# Designing a minibinder against an NADH dehydrogenase subunit

The target is the respiratory-chain NADH dehydrogenase 24 Kd subunit from Bacillota.

Target sequence: MKVTVCMGSRCTMMGANQIYDQLEYIANELCGPESELCSSKNLELNISKCLNLCKGENERKAPIVVIDDEIVYNATPQVVSEKVMEALRQDI

Starting binder: SHKAEMLGYWAYNILRNMGSEEAYRMILEMVREKGKELGLSEETIEEILEMVREAYYSMEKPKGIEFSLEEMRKHLEEGYEEMLELIAQN

Computed backbone of the complex, before any changes:
Amino acid sequence: MKVTVCMGSRCTMMGANQIYDQLEYIANELCGPESELCSSKNLELNISKCLNLCKGENERKAPIVVIDDEIVYNATPQVVSEKVMEALRQDI
Amino acid sequence: SHKAEMLGYWAYNILRNMGSEEAYRMILEMVREKGKELGLSEETIEEILEMVREAYYSMEKPKGIEFSLEEMRKHLEEGYEEMLELIAQN
Repeated sequence: MKVTVCMGSRCTMMGANQIYDQLEYIANELCGPESELCSSKNLELNISKCLNLCKGENERKAPIVVIDDEIVYNATPQVVSEKVMEALRQDI
Repeated sequence: SHKAEMLGYWAYNILRNMGSEEAYRMILEMVREKGKELGLSEETIEEILEMVREAYYSMEKPKGIEFSLEEMRKHLEEGYEEMLELIAQN
């Protein structure tokens, strides 16, 4: 599973760092090497420059997180965590 | 001070994005300039500068996105404009 957090200036001001912090907690603590609940062994967590996804028709849809092929608009730590945790539970 | 809080939020979050010494120095310069433009006292500006300095020297370097100097300046200016929009919304 590949998760990319957009760190464009608008996404950053709308909370992208807080989303990244939650994902880092999931990867290192909740689904860490000794977890029996989930596994982050197949999680690739990345950041990216502006993805140009909040321009034009998608203006005001920051922050943006891309999970594999899914673009999550107006992302929150809660929504992103739920999607990621579901996948990481299956990687046990 | 809501303006002070938002300037600190801008400075901290942008510092985390870039994390380079060049970006750090640009952020300090911009906090001084923009703090004055926002009408913040010198004492308030110095408090924000200390927070930025502490954050820079105590944080693990983020897995940074590489920015040219022009991209750094653009990223900083666009973030500041977004901050101003957030202030206007209350």

Every structure here is a computed model, and every verdict on binding is a prediction drawn from it, not a measurement.

## The helices around target M13

Can the G79K+E82Q variant out-bind the starting design? In the binder's helix 4, G79 grazes target S9 and M13, while E82 lies against target R10 and M13 and forms a salt bridge with R10.

No, it is predicted to fall far short, with no reliable bound arrangement. Lysine may be too large for the space at 79, though the two changes cannot be separated here.

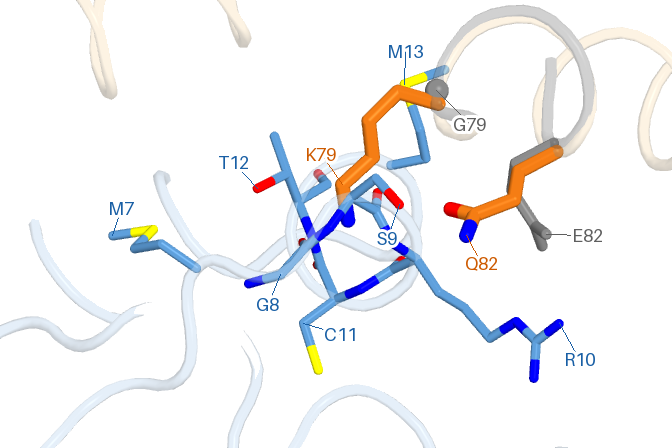
G79K+E82Q laid onto the earlier design's pose, with old side chains in gray, new ones in orange and target residues M7 through M13 in blue. Dashes in these pictures mark polar contacts in a single prediction; some don't hold up in repeat predictions, and the text doesn't count them.

True or false: N13L+L86A would boost the binder's affinity. Binder N13, in helix 1, hydrogen-bonds to target N17, and L86, in helix 4, rests on target M13.

False; predicted affinity drops sharply, and the model cannot place the binder with confidence. One change removes a polar side chain and the other shortens a nonpolar one, so either could be responsible.

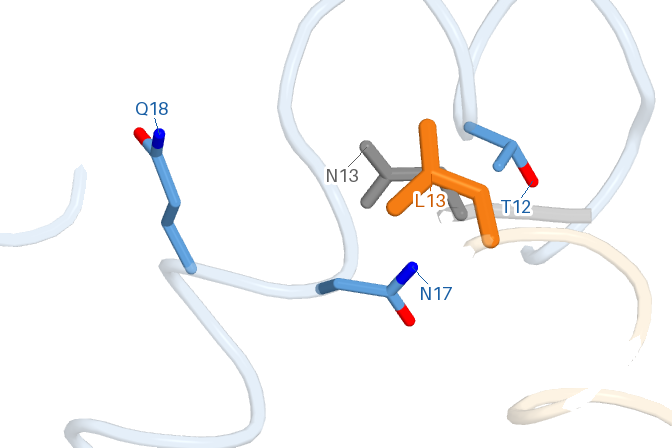
N13L beside target T12, N17 and Q18.

Does N13Y+I65Y weaken the interaction? Binder N13 bonds to target N17, while I65, in the binder's loop, nestles among target M7, I47 and K49.

Yes, it greatly weakens the modelled interaction, leaving no convincing complex. One or both of the bulky rings may not fit.

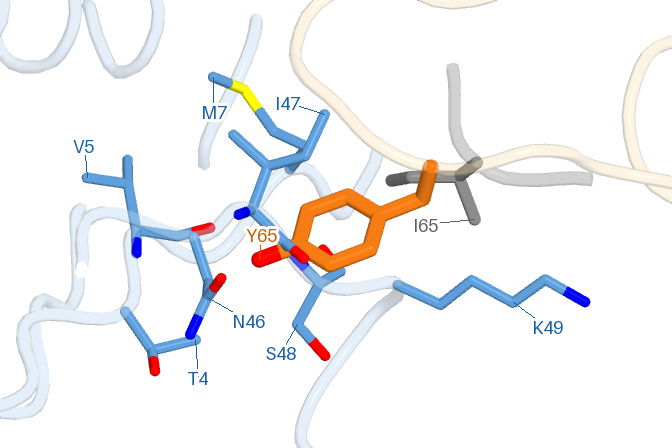
I65Y laid onto the earlier design's pose, near target M7, I47 and K49.

Can Y9R+E82F out-bind the starting design? Y9, in the binder's helix 1, touches target M13 and hydrogen-bonds to its backbone; binder E82 also touches M13 and pairs with target R10.

No, the prediction is about a tie, so the start stays. R9 makes no lasting contact, while F82 covers target R10, M13 and M14. Binder E85 takes over the salt bridge to R10, and binder E78 loses its bond to target S9. Gains and losses may cancel.

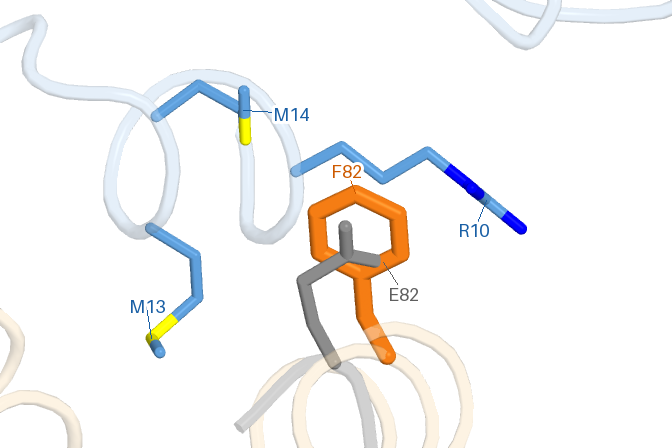
E82F with target R10, M13 and M14.

## The polar contacts at target T12, D21 and K49

True or false: N17K+E71Y would raise affinity. The binder's own N17, in helix 1, touches and hydrogen-bonds to target T12, and E71, in helix 4, forms a salt bridge with target K49.

False; computed affinity falls steeply, and no dependable binding mode emerges. A long, charged lysine may suit the spot beside T12 poorly, but the loss of the acid at 71 could also matter.

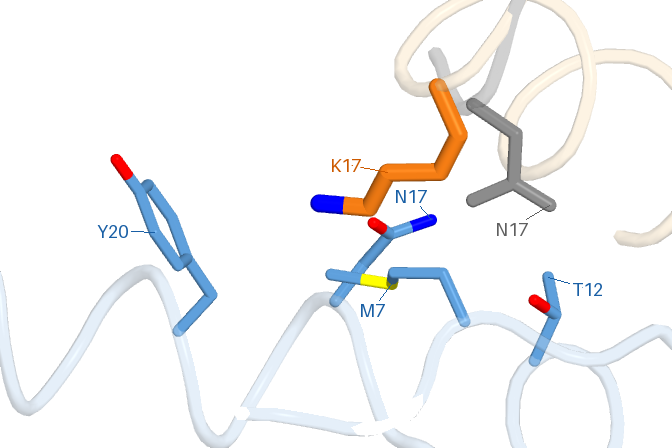
N17K laid onto the earlier design's pose, near target M7, T12, N17 and Y20.

Does R16V+E71F loosen the binder's hold? R16, in helix 1, leans on target N17 and pairs with target D21, while binder E71 pairs with target K49.

Yes, the predicted hold is far weaker, and the binder's placement becomes uncertain. Neither new side chain carries a charge, so giving up two salt bridges at once is a plausible cause.

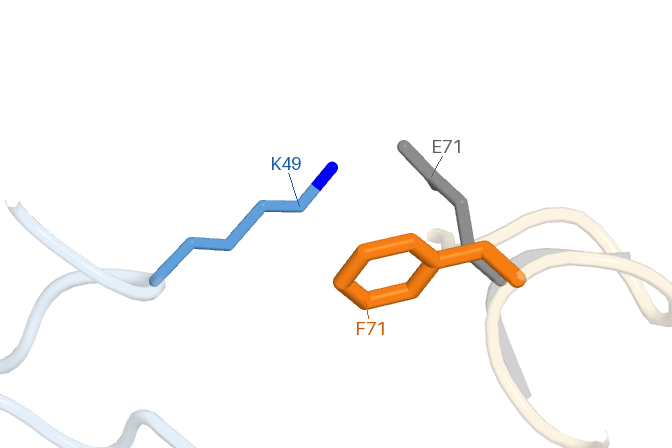
E71F laid onto the earlier design's pose, beside target K49.

Can Y9S+R16L bind more tightly than the start? Binder Y9 meets target M13, and binder R16 meets target N17 and D21.

No, it is expected to fall well short, and the model settles on no trustworthy complex. Serine lacks tyrosine's reach and leucine cannot pair with D21, which together may leave helix 1 too little to hold.

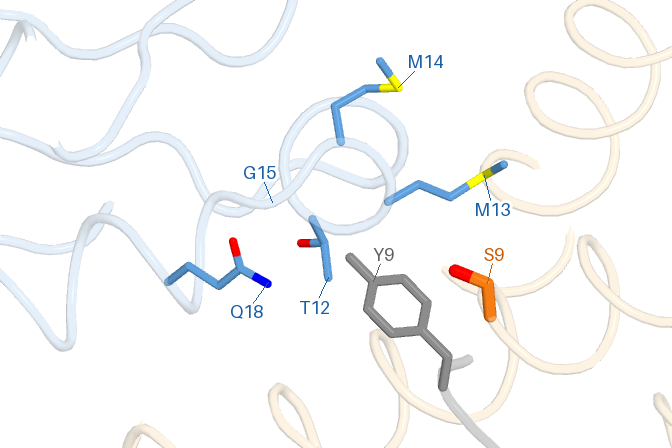
Y9S near target T12, M13, M14, G15 and Q18.

## The binder's loop and its neighbours

True or false: F67Y+E82V would improve affinity. F67, in the binder's loop, has no consistent contact with the target, while binder E82 touches target M13 and forms its salt bridge with R10.

True, predicted affinity goes up, and both changes are carried forward. Y67 reaches target K49, and V82 keeps contact with R10 and M13. Binder E85 picks up the salt bridge, and binder H75 gains hydrogen bonds to target S9. Valine probably suits methionine and the nonpolar stem of arginine, though neither change can be credited alone.

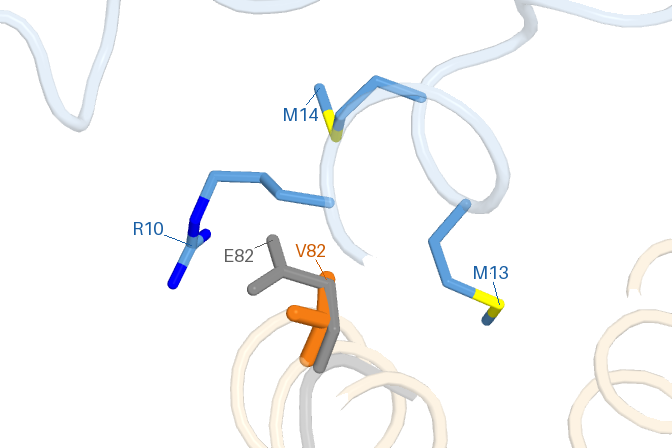
E82V with target R10, M13 and M14.

Does I65Q+E71F weaken the interaction, compared with this new best design so far? Binder I65 sits against target M7, I47 and K49, and binder E71 pairs with K49.

Yes, it is predicted to weaken it severely. Q65 only brushes I47 and K49, F71 finds no stable partner, and binder K63 slips off target M7. Polar glutamine is probably a poor match for this largely greasy patch, and the lost salt bridge may add to the cost.

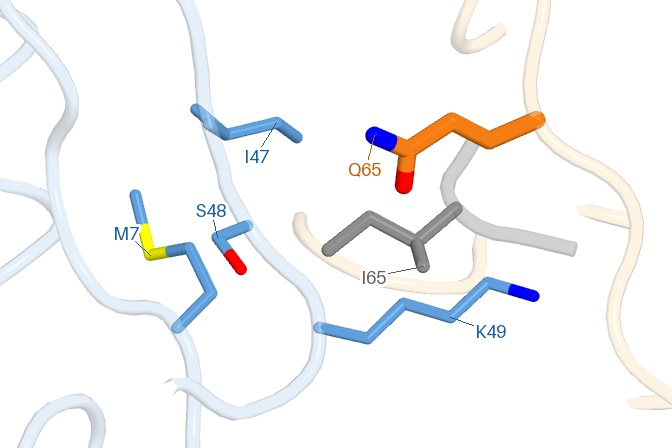
I65Q with target M7, I47, S48 and K49.

Can I14M+K63Y out-bind the best design so far? Binder I14, in helix 1, just reaches target T12. K63, in the binder's loop, lies across target M7, Y20 and I47 and hydrogen-bonds to target N17.

Yes, in the model it can, and both changes are kept. Binder M14 settles against target T12 and M13. Y63 covers target M7, N17, Y20 and I47 and hydrogen-bonds to D21 and the N17 backbone. These gains apparently outweigh the loss of the E71 salt bridge and of some contacts from binder N13 and R16 to target N17.

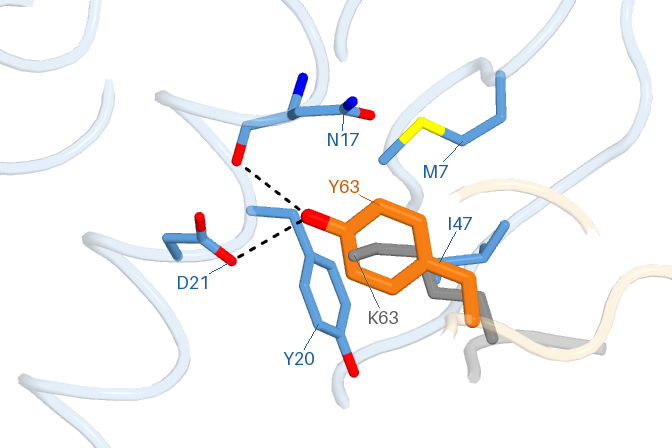
K63Y among target M7, N17, Y20, D21 and I47.

## Helix 4 and target S9

True or false: E78K would strengthen binding. In the best design so far, E78 of helix 4 only skims target S9.

False; predicted affinity goes down. K78 makes fuller contact with S9 but brings its positive charge close to target R10. Repulsion is the likely cause, even though binder N13 regains its backbone bond and E71 its salt bridge.

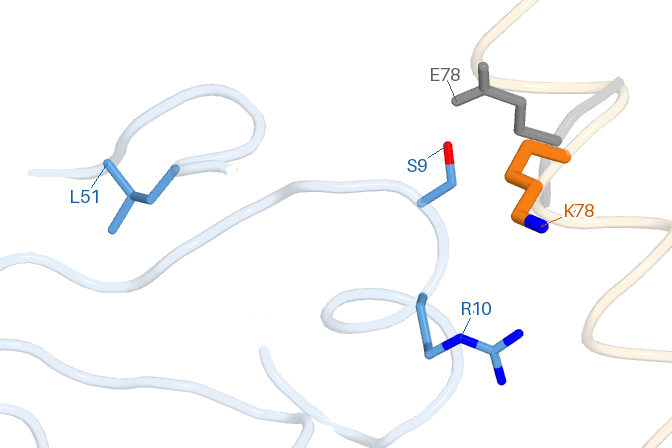
E78K near target S9, R10 and L51.

Does G79M+V82F weaken the interaction? Binder G79 lightly touches target S9 and M13, and binder V82 rests on target R10 and M13.

Yes, the computed interaction is far weaker, with no credible docked arrangement. Phenylalanine at 82 is accommodated in Y9R+E82F, so suspicion falls on crowding at 79, or on the two large side chains together.

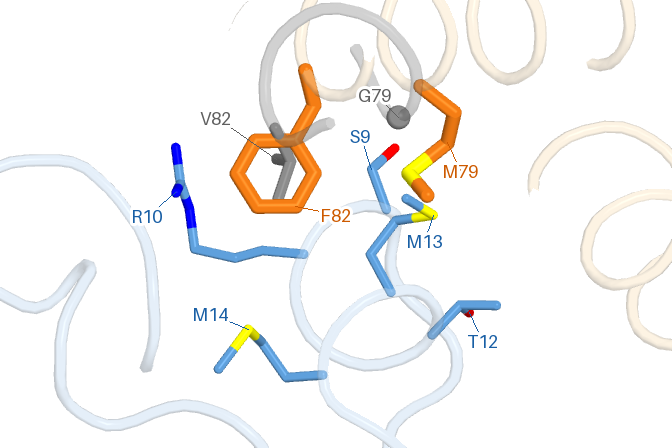
G79M+V82F with target S9, R10, T12, M13 and M14.

Can Y9T+H75Q beat the best design so far? Binder Y9 touches target M13 and bonds to its backbone. H75, in the binder's helix 4, lies over target G8 and S9 and hydrogen-bonds to S9.

No, its predicted binding falls short. T9 loses touch with the target, and Q75 bonds to S9 but lacks the ring's close fit over G8 and S9. Binder N17 gains a bond to the backbone of target M7, which seemingly cannot replace the surface the two rings cover.

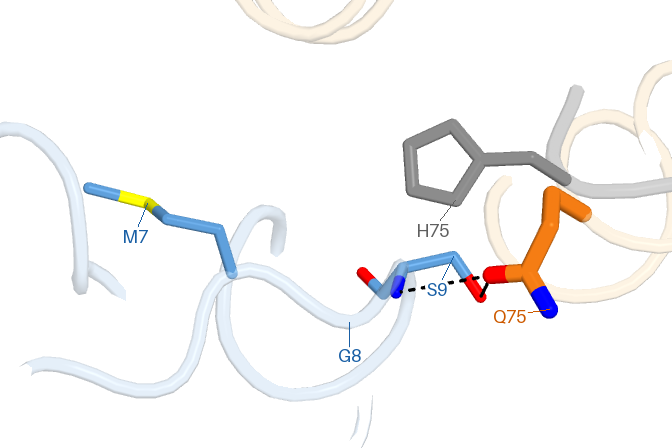
H75Q beside target M7, G8 and S9.

True or false: G79A alone would boost affinity. Binder G79, with no side chain, makes only glancing contact with target S9 and M13.

False; modelled affinity declines. A79 presses on both residues and binder E78 gains a bond to S9, but binder M14 loses contact with target T12 and M13. Even a methyl group may wedge the surfaces apart, which fits the larger losses in variants carrying lysine or methionine here.

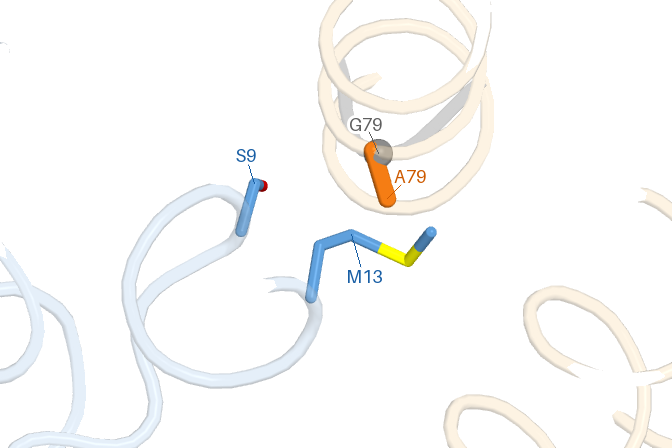
G79A with target S9 and M13.

## Helix 1 and target T12

Does W10Q+M14N loosen the complex? Both positions are in the binder's helix 1, where W10 touches target M13, and M14 touches target T12 and M13.

Yes, the complex is predicted to be weaker. Q10 still meets M13, but N14 scarcely reaches T12, and binder Y9 loses its hydrogen bond. Although binder N13 and E71 gain contacts, polar amides probably cover the target's methionine less well than large nonpolar side chains.

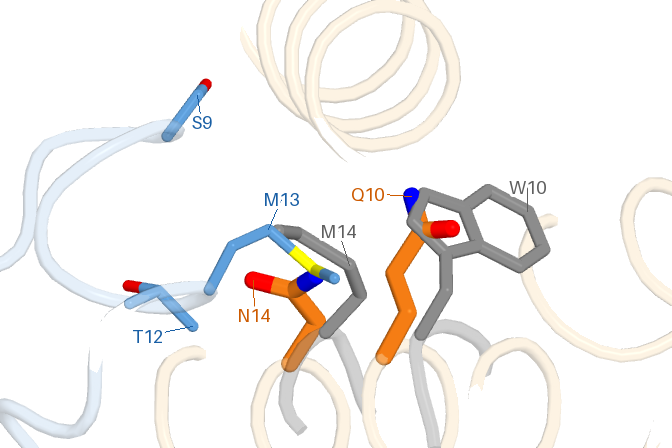
W10Q+M14N near target S9, T12 and M13.

Can N13L on its own out-bind the best design so far? Binder N13 currently makes a hydrogen bond to target N17.

Yes, it is predicted to, and the change is carried forward. L13 lies against target T12 and M13, and burying that surface likely outweighs the hydrogen bonds lost at binder positions 13 and 9. The poor showing of N13L+L86A may therefore reflect L86A, or the different surrounding sequence.

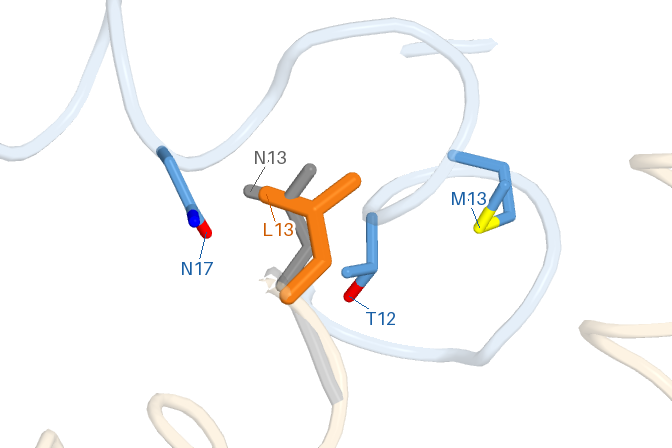
N13L with target T12, M13 and N17.

True or false: L13N+H75F would increase affinity. Binder L13 touches target T12 and M13, while binder H75 covers target G8 and S9.

False; expected affinity drops a long way. N13 bonds to target N17 again, and F75 still covers G8 and S9, adding a backbone bond to S9. Helix 1 gains other contacts, but binder Y63 loses its bond to target D21. Giving up leucine probably explains part of the drop; the contacts do not clearly explain its size.

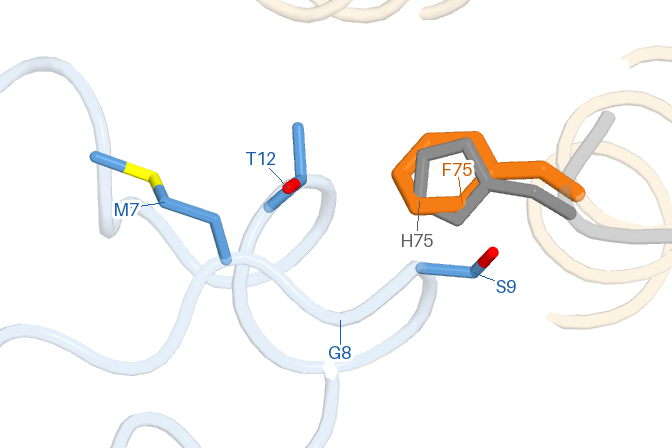
H75F near target M7, G8, S9 and T12.

## The patch around target Y20 and D21

Does Y63K weaken the interaction? From the binder's loop, Y63 spans target M7, N17, Y20 and I47 and hydrogen-bonds to D21 and the N17 backbone.

Yes, it weakens the predicted interaction. K63 still touches M7, Y20 and I47, bonds to target N17 and even forms a salt bridge with D21. This lone change shows that the model prefers tyrosine, probably because a rigid ring fills the patch better than a flexible chain.

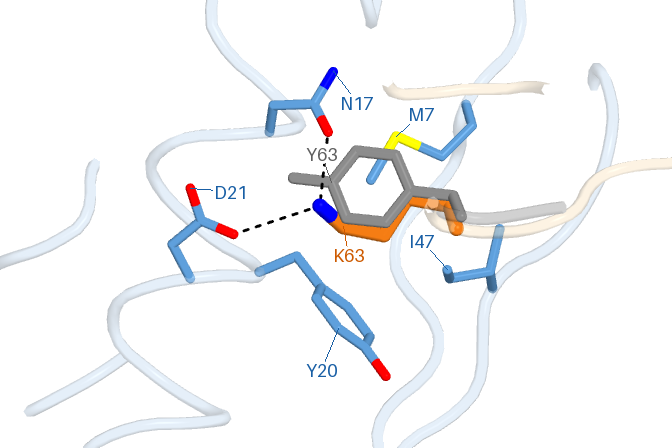
Y63K among target M7, N17, Y20, D21 and I47.

Can R16Y+Y63I out-bind the best design so far? Binder R16 forms a salt bridge with target D21, and binder Y63 covers the adjoining patch, bonding to target D21 and N17.

No, it is computed to fall short. Y16 touches target N17 and D21 and hydrogen-bonds to D21, while I63 covers the same residues as tyrosine without its hydrogen bonds. Other contacts shift too, with binder H75 leaving target G8 and binder M83 leaving target M13. Weaker polar anchoring around D21 is a plausible reason.

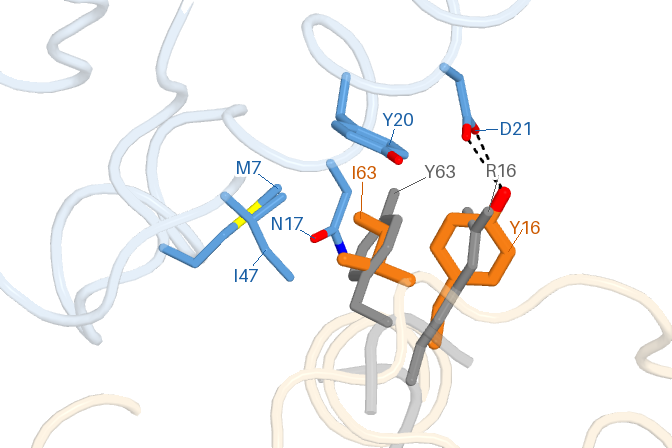
R16Y+Y63I with target M7, N17, Y20, D21 and I47.

## The whole interface

The best design overall carries N13L+I14M+K63Y+F67Y+E82V. It has a confidently modelled interface and is predicted to bind far better than the start.

Its sequence: SHKAEMLGYWAYLMLRNMGSEEAYRMILEMVREKGKELGLSEETIEEILEMVREAYYSMEKPYGIEYSLEEMRKHLEEGYEVMLELIAQN

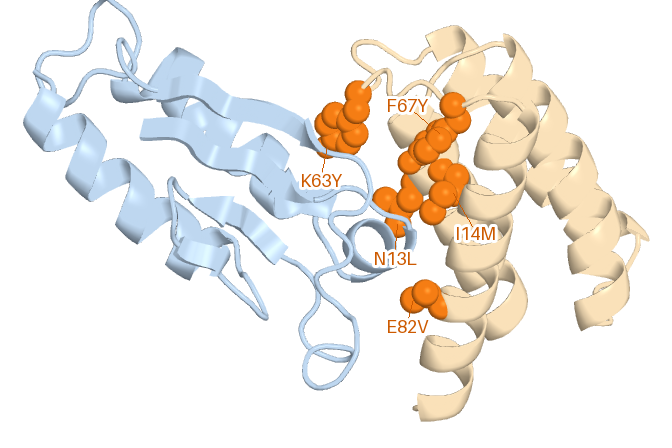
The whole final complex, with the target in pale blue, the binder in pale orange and side chains that differ from the start as orange spheres.

What does this target want from a binder? The predictions favor a nonpolar cradle for target M13, built from binder W10, L13, M14, V82 and M83, with L86 against target M14 and glycine leaving room at 79. In the loop, they favor tyrosine at 63, which combines broad contact with hydrogen bonds, a greasy I65 on target M7 and I47, and Y67 beside target K49. Single changes support L13, Y63 and G79; the others rest on paired changes or contacts alone.

Around this core, the favored design pairs binder R16 with target D21 and binder E85 with target R10. Binder N17 bonds to target T12, the backbone at binder E66 to target K49, and binder H75 and E78 meet target S9.

The predictions argue against added bulk at 79 and a positive charge at 78. Less certainly, since the changes come in pairs, they also discourage polar replacements at 10, 14 and 65, shortening L86, and replacing binder R16, N17 or H75. Extra hydrogen bonds are no guarantee of better predicted binding here, especially when they come at the cost of close nonpolar contact.